# Substitutions in a nanobody directed at tungsten formylmethanofuran dehydrogenase

The target, from tungsten formylmethanofuran dehydrogenase of unclassified Planctomycetota: MARVSIAVGLCKGCELCIPFCPHDSLTMSRHLNEHGLPTVYFKEDHPCSGCKYCAVMCPEAAIEIFK

The starting nanobody: QVQLQESGGGLVMTGGSLRLSCAVSGRIDDDWIMAWFRQAPGKEREFVSGMMLINGRSYSADSVKDRFTISRDKTKNTVYLQMNSLKPEDTAVYYCAAVDVSDVDYRPVGGEFAYWGQGTQVTVSS

Backbone model:
Amino acid sequence: MARVSIAVGLCKGCELCIPFCPHDSLTMSRHLNEHGLPTVYFKEDHPCSGCKYCAVMCPEAAIEIFK
Amino acid sequence: QVQLQESGGGLVMTGGSLRLSCAVSGRIDDDWIMAWFRQAPGKEREFVSGMMLINGRSYSADSVKDRFTISRDKTKNTVYLQMNSLKPEDTAVYYCAAVDVSDVDYRPVGGEFAYWGQGTQVTVSS
């Protein structure tokens, strides 16, 4: 089962990864990180197929895929 | 093994429209992302618009949202960028890019578009 890890300290809230998840499993957090920036998070109980589209699109390299 | 060739750039007035083409030489299939990037002088290259080939879903950056649309003609093996309501800040070299996502490492560090065209200049004058 694949999972997504988001390094919230690197994420700058550009939202590029969100439309590139075929399962629509990513969204913007309502909370800001410790630097005052909005971040992306993986929706609870949503699927991850390990397709890597979101990680490829992230310009800050904030997304890792684990199998 | 895949080559990308952009065309369609040029000089256009503010408010005008232009359509860029990216001819794809070689085989691409459903596991690919096709995208357009641009780079203005002295600035970093930035994402403009992209498309997942597996389902045809596309996304354009907020700065060009509702003005630029990526599309594909599968029969011509060509990807397009329709640019409407052009502004002087859209002036840049536009690049077509592609990546086979099945070839990307399970722990990618981002920004791994493997194939790039030579670029085509778009100049928007006032």
């Amino acid at each position: 089962m694949a999972r997504v890890s988001i390094a919230v300290g690197l994420c700058k809230g550009c939202e590029l990864c969100i439309p590139f998840c075929p399962h629509d499993s990513l969204t913007m957090s309502r909370h800001l990180n410790e630097h005052g920036l909005p971040t992306v998070y993986f929706k609870e109980d949503h699927p991850c197929s390990g397709c890597k589209y979101c990680a490829v699109m992230c310009p800050e390299a904030a997304i890792e895929i684990f199998k | 093994q895949v080559q990308l060739q952009e065309s369609g750039g040029g000089l256009v007035m503010t408010g005008g429209s232009l359509r860029l083409s990216c001819a794809v030489s070689g085989r691409i299939d459903d596991d690919w992302i096709m995208a357009w990037f641009r780079q203005a002088p002295g600035k970093e290259r930035e994402f403009v618009s992209g498309m997942m080939l597996i389902n045809g879903r596309s996304y354009s950056a907020d700065s060009v949202k509702d003005r630029f649309t990526i599309s594909r003609d599968k029969t011509k093996n060509t990807v397009y960028l329709q640019m409407n309501s052009l502004k002087p800040e859209d002036t840049a070299v536009y690049y077509c890019a592609a990546v086979d996502v099945s070839d990307v490492d399970y722990r990618p560090v981002g920004g791994e578009f493997a194939y790039w065209g030579q670029g085509t200049q778009v100049t928007v004058s006032s």

Numbering is sequential along each chain, following no antibody scheme. The site comprised a target loop bearing L16, P19, F20 and D24, a helix spanning Y53 to M57, and a strand around I65. All structures were computed, and every effect on binding was a prediction from the modelled interface rather than a measurement.

## Trial 1: Y106L

Y106L seemed to do nothing to predicted binding. In CDR3, tyrosine had hydrogen-bonded to and packed against target K67. Leucine lost the bond but lay against target K52 and K67, suggesting that the hydroxyl was dispensable. The starting design remained the current lead.

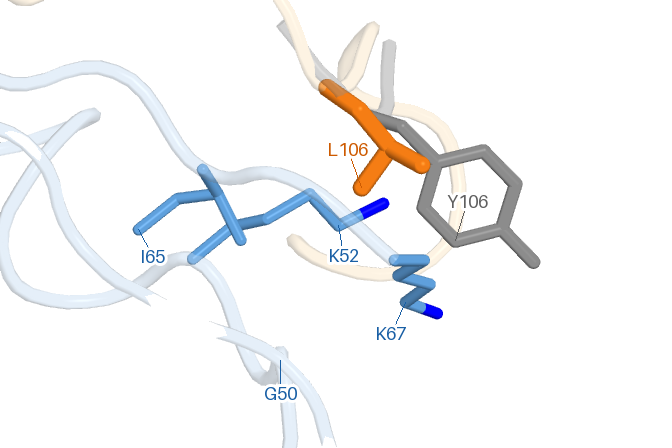
Y106L near target K52, I65 and K67, with the old side chain gray, the new one orange and target residues blue. Throughout, dashed lines are the polar contacts of just the one model drawn; the text counts only contacts that most of the models share.

## Trial 2: Y59R and G111L

Judged against the current lead, Y59R with G111L improved predicted binding, and both were retained. In CDR2, tyrosine had covered target L16, P19 and F20; arginine kept P19 and hydrogen-bonded to the E15 backbone. In CDR3, leucine preserved glycine's backbone bond to target V56 while adding nonpolar contact with M57 and P59. Either could have driven the gain.

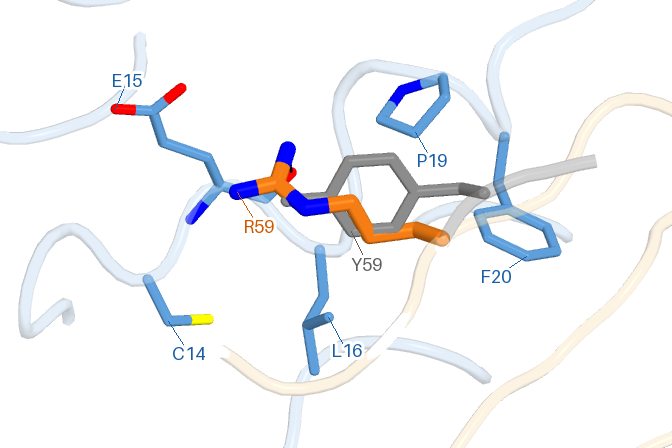
Y59R beside target E15, L16, P19 and F20.

## Trial 3: S102R

With S102R, the modelled interaction benefited, and the substitution was carried forward. Serine and arginine made the same hydrogen bond to target K52 through the CDR3 backbone. The benefit may have been indirect, since binder R107 gained a salt bridge to target E64.

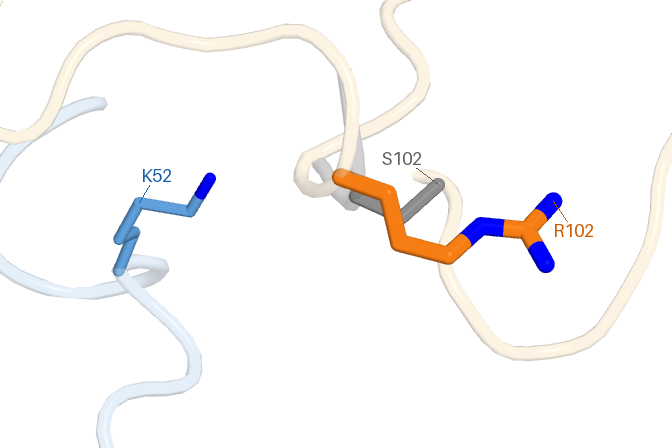
S102R beside target K52.

## Trial 4: I33Y and M51Q

The I33Y/M51Q form was predicted to grip far less tightly and was discarded. CDR1's isoleucine had nestled among target F20, Y53, V56 and M57, whereas CDR2's methionine only grazed F20. The variant could not be placed reliably; tyrosine may have crowded that hydrophobic patch, although glutamine could also have been responsible.

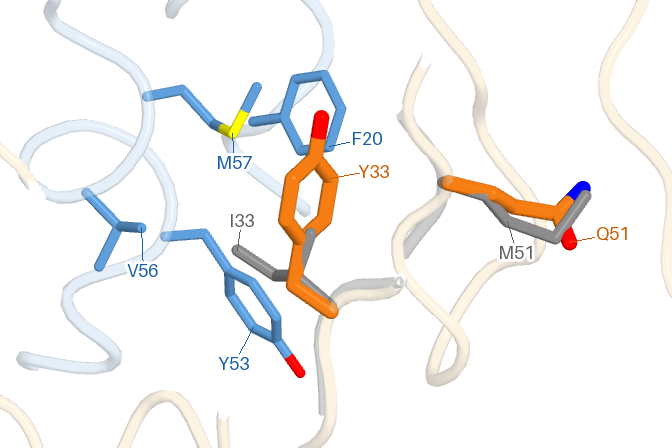
I33Y and M51Q overlaid on the earlier pose, with target F20, Y53, V56 and M57.

## Trial 5: D30Y and F113I

For D30Y with F113I, predicted affinity was severely compromised, and neither was kept. D30 in CDR1 had formed a backbone hydrogen bond to target Y53, while F113 in CDR3 just brushed target M57. No dependable pose emerged, and these modest contacts did not explain why.

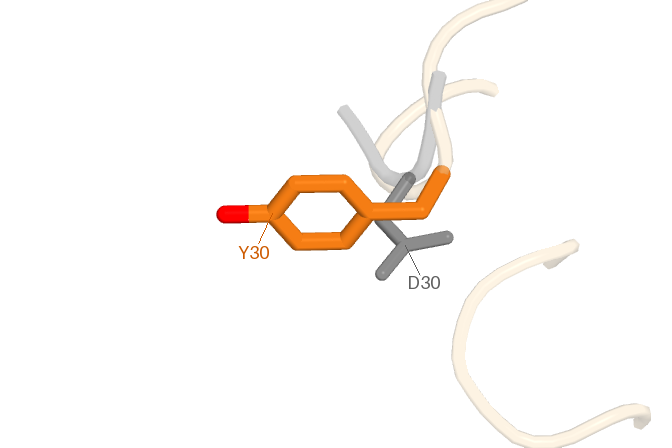
D30Y, with no target residue close enough to be drawn.

## Trial 6: G50A, I54L and Y106N

The computational call for G50A, I54L and Y106N was that binding went up, making this the current lead. In CDR2, alanine's methyl group met target F20 and M57, where glycine had scarcely reached F20, and leucine engaged target P22. Asparagine gave up tyrosine's packing on target K52 and K67 but kept its backbone bond to I65. Binder V101 and R102 lost their bonds to K52, for which the added nonpolar contact may have compensated.

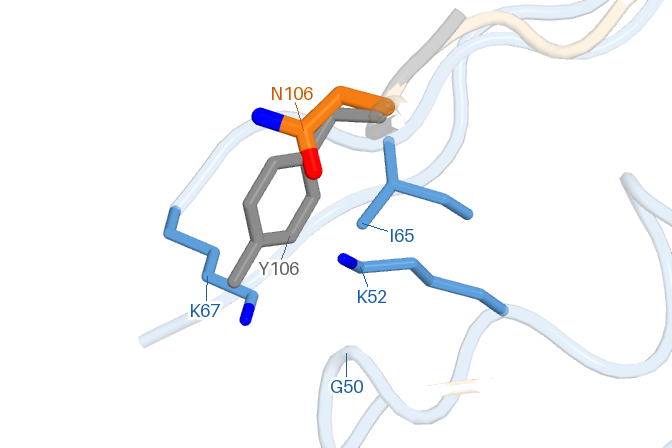
Y106N near target K52, I65 and K67.

## Trial 7: R59Y, N106Y and V109S

Together, R59Y, N106Y and V109S seemed to hurt predicted binding and were dropped. Y59 added packing on target P19 and a bond to the C14 backbone. Y106 regained target K52 and K67, and the bonds from binder V101 and R102 to K52 returned. CDR3 position 109 remained peripheral. These richer contacts did not account for the decline.

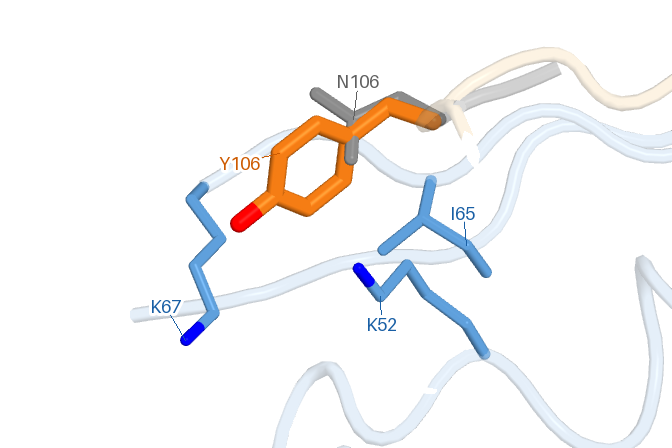
N106Y near target K52, I65 and K67.

## Trial 8: D31E and G110D

Relative to the current lead, D31E with G110D diminished predicted binding and was set aside. Either acid at CDR1 position 31 only skimmed target Y53. In CDR3, glycine had lain lightly against target A55, V56 and C58, whereas aspartate grazed only P59. Binder L111 lost its backbone bond to V56, perhaps because the loop needed glycine's flexibility.

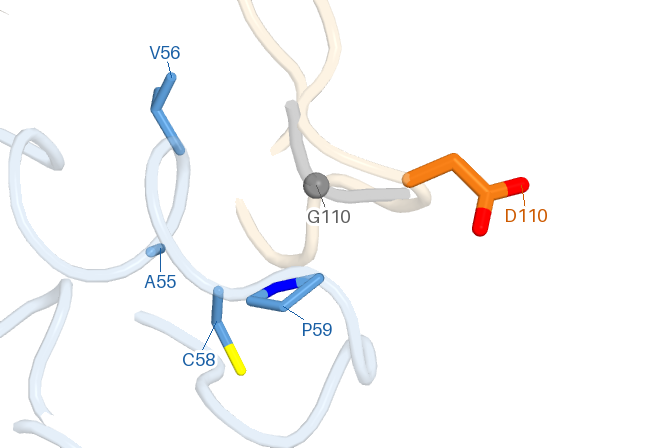
G110D near target A55, V56, C58 and P59.

## Trial 9: A50L, R57E and R102S

With A50L, R57E and R102S, the modelled interaction suffered greatly, and the current lead stood. No credible pose was found. R57 in CDR2 had formed a salt bridge with target D24, which glutamate would be expected to repel. Leucine might have overfilled alanine's space against target F20 and M57, and R102S reversed an earlier gain, so the cause remained ambiguous.

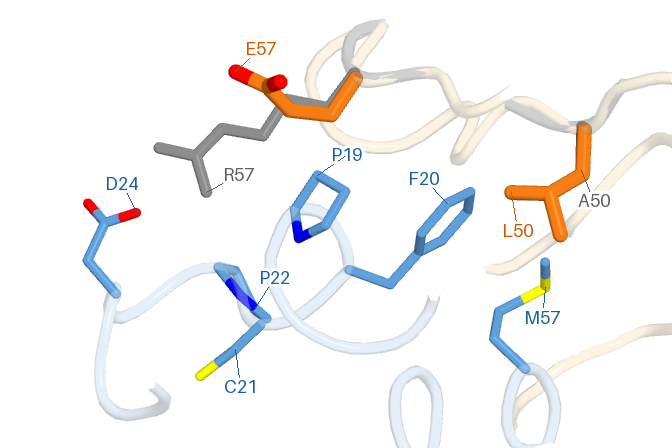
R57E and A50L overlaid on the earlier pose, with target F20, C21, D24 and M57.

## Trial 10: V104L

The V104L form was expected to hold the target less tightly and was not adopted. Both CDR3 residues packed against target V56 and bonded through their backbone to K52. The contacts offered no explanation, although the shorter, β-branched valine may have suited the loop better.

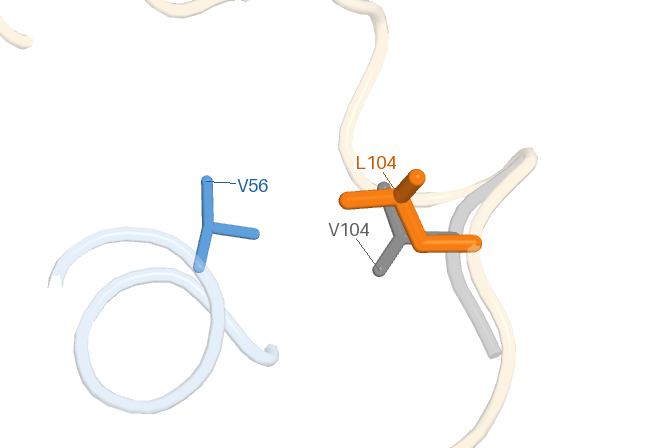
V104L beside target V56.

## Trial 11: D31H and V109R

For D31H with V109R, predicted affinity improved, and the variant became the current lead. Before and after, position 31 only skirted target Y53, and position 109 target C58, P59 and A61. Both substitutions made the binder's charge more positive, but no new contact explained the gain.

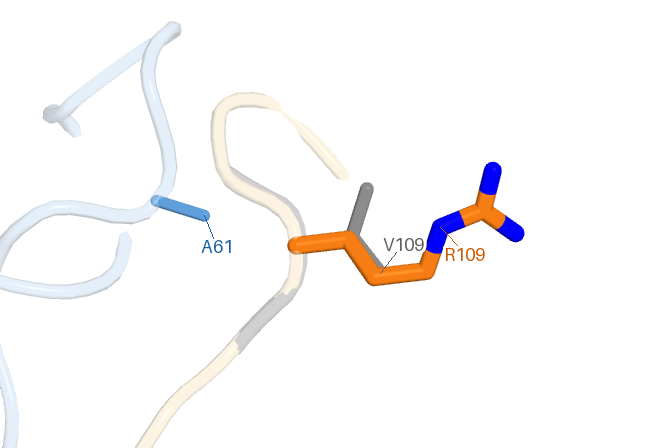
V109R beside target A61.

## Trial 12: A50V and V101Y

The call for A50V with V101Y was that predicted binding fell sharply, so both were rejected. Alanine had fitted against target F20 and M57, and CDR3's valine against Y53. Enlarging them left no trustworthy pose. As in trial 9, crowding at position 50 was plausible but untested in isolation.

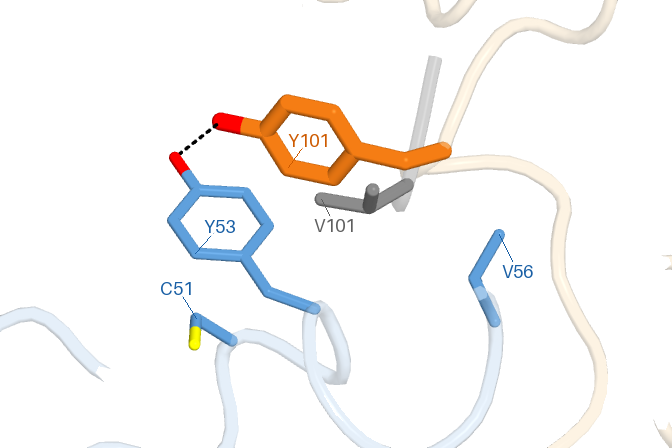
V101Y near target C51, Y53 and V56.

## Trial 13: M52W and R57N

M52W with R57N seemed to harm predicted binding greatly and was not retained. In CDR2, tryptophan added target P22 to methionine's contacts with F20 and Y53, but binder A50 lost F20 and L54 lost P22. Asparagine bonded to the target's P19 backbone, giving up arginine's bond to C21 and salt bridge to D24. Both crowding and the lost charge pair may have contributed.

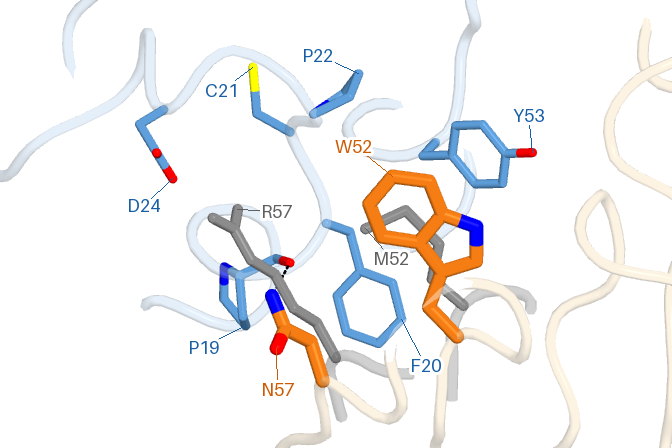
M52W and R57N near target P19, F20, P22, D24 and Y53.

## Trial 14: W32R and L111V

Against the current lead, W32R with L111V greatly diminished predicted binding and was abandoned. CDR1 position 32 remained marginal to target Y53, although tryptophan may have supported the binder's own fold. Valine made no stable target contact, forfeiting leucine's backbone bond to V56 and its packing on M57 and P59.

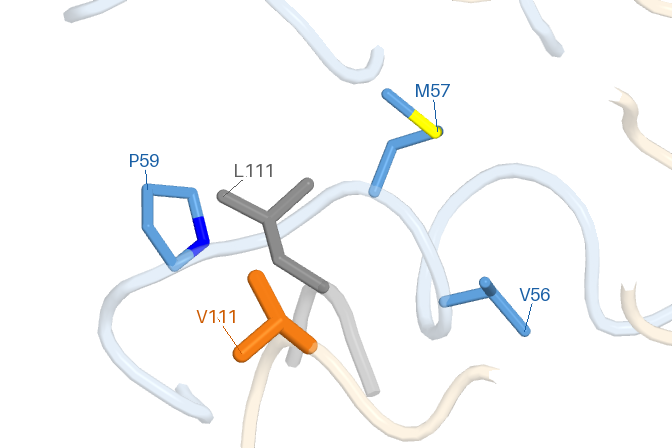
L111V near target V56, M57 and P59.

## Trial 15: N106L and P108Y

With N106L and P108Y, the modelled interaction suffered badly, leaving the current lead unchanged. Leucine lacked asparagine's backbone bond to target I65, and tyrosine kept proline's contact with target V56 but not A55. Binder R107 also released target A61 and E64. Because L106 had been tolerated in trial 1, albeit in another background, losing proline's rigidity was the likelier cause.

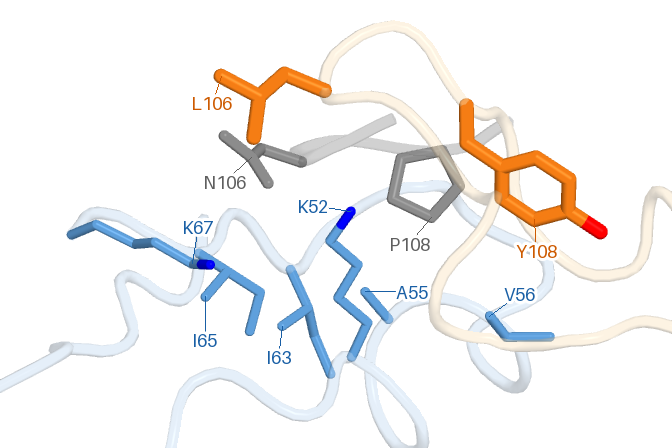
N106L and P108Y near target A55, V56 and I65.

## Trial 16: S58G

The S58G form was predicted to grip about as tightly, and serine was kept. This CDR2 residue had only fringed target P19 and F20, and glycine still grazed F20, suggesting that the side chain contributed little.

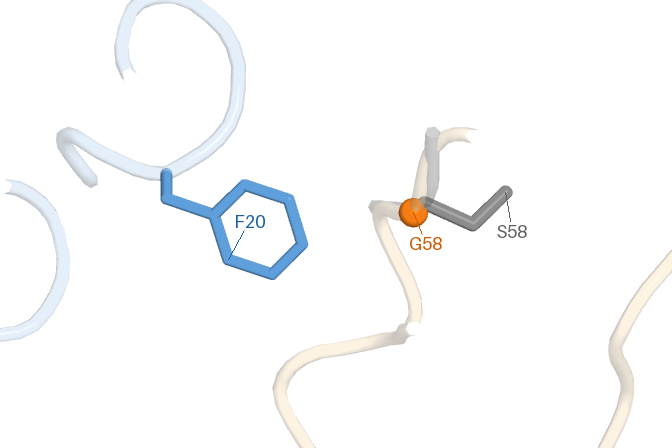
S58G beside target F20.

## Trial 17: G110Y

For G110Y, predicted affinity was compromised, and glycine stayed. Tyrosine made only glancing contact with target V56, C58 and P59, while binder L111 lost its packing on P59 and, as in trial 8, its backbone bond to V56. This single substitution supported the inference that glycine helped position its neighbour.

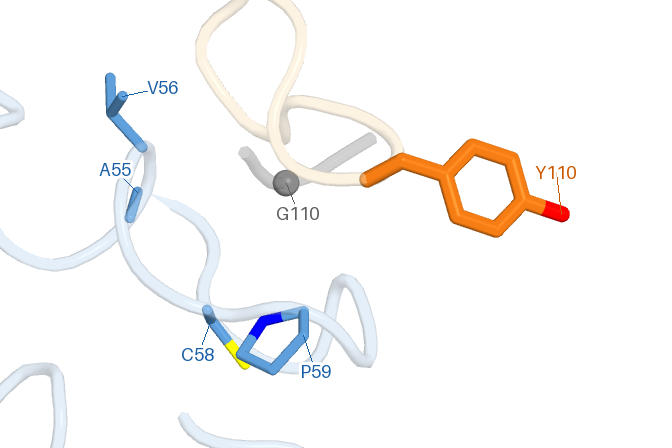
G110Y near target A55, V56, C58 and P59.

## The final design and the target's preferences

The best design was that of trial 11, carrying D31H, G50A, I54L, Y59R, S102R, Y106N, V109R and G111L. Its interface was modelled with confidence, and its predicted binding far exceeded that of the start.

Final sequence: QVQLQESGGGLVMTGGSLRLSCAVSGRIDDHWIMAWFRQAPGKEREFVSAMMLLNGRSRSADSVKDRFTISRDKTKNTVYLQMNSLKPEDTAVYYCAAVDVRDVDNRPRGLEFAYWGQGTQVTVSS

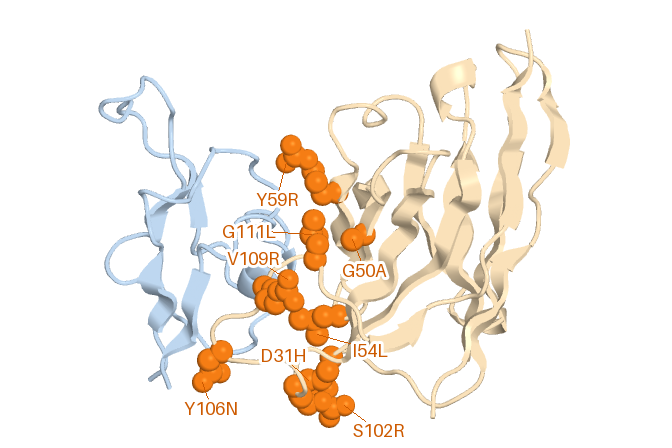
The final complex, with the target pale blue, the binder pale orange and side chains differing from the start as orange spheres.

The predictions favored closely fitted nonpolar side chains over target F20, Y53, V56 and M57, supplied by binder I33, F47, A50, M52, L54, V101 and V104. At the margins, they favored arginine at binder position 57 facing target D24, and at 59 reaching the E15 backbone. In CDR3, they favored R102, a backbone bond from position 106 to target I65, proline at 108, glycine at 110, and leucine at 111 against target M57 and P59.

The predictions argued against lengthening binder V104 or replacing G110. More tentatively, because these substitutions came in groups, they disfavored removing the charge at 57, replacing P108 or L111, and adding bulk beyond I33, A50, M52 or V101.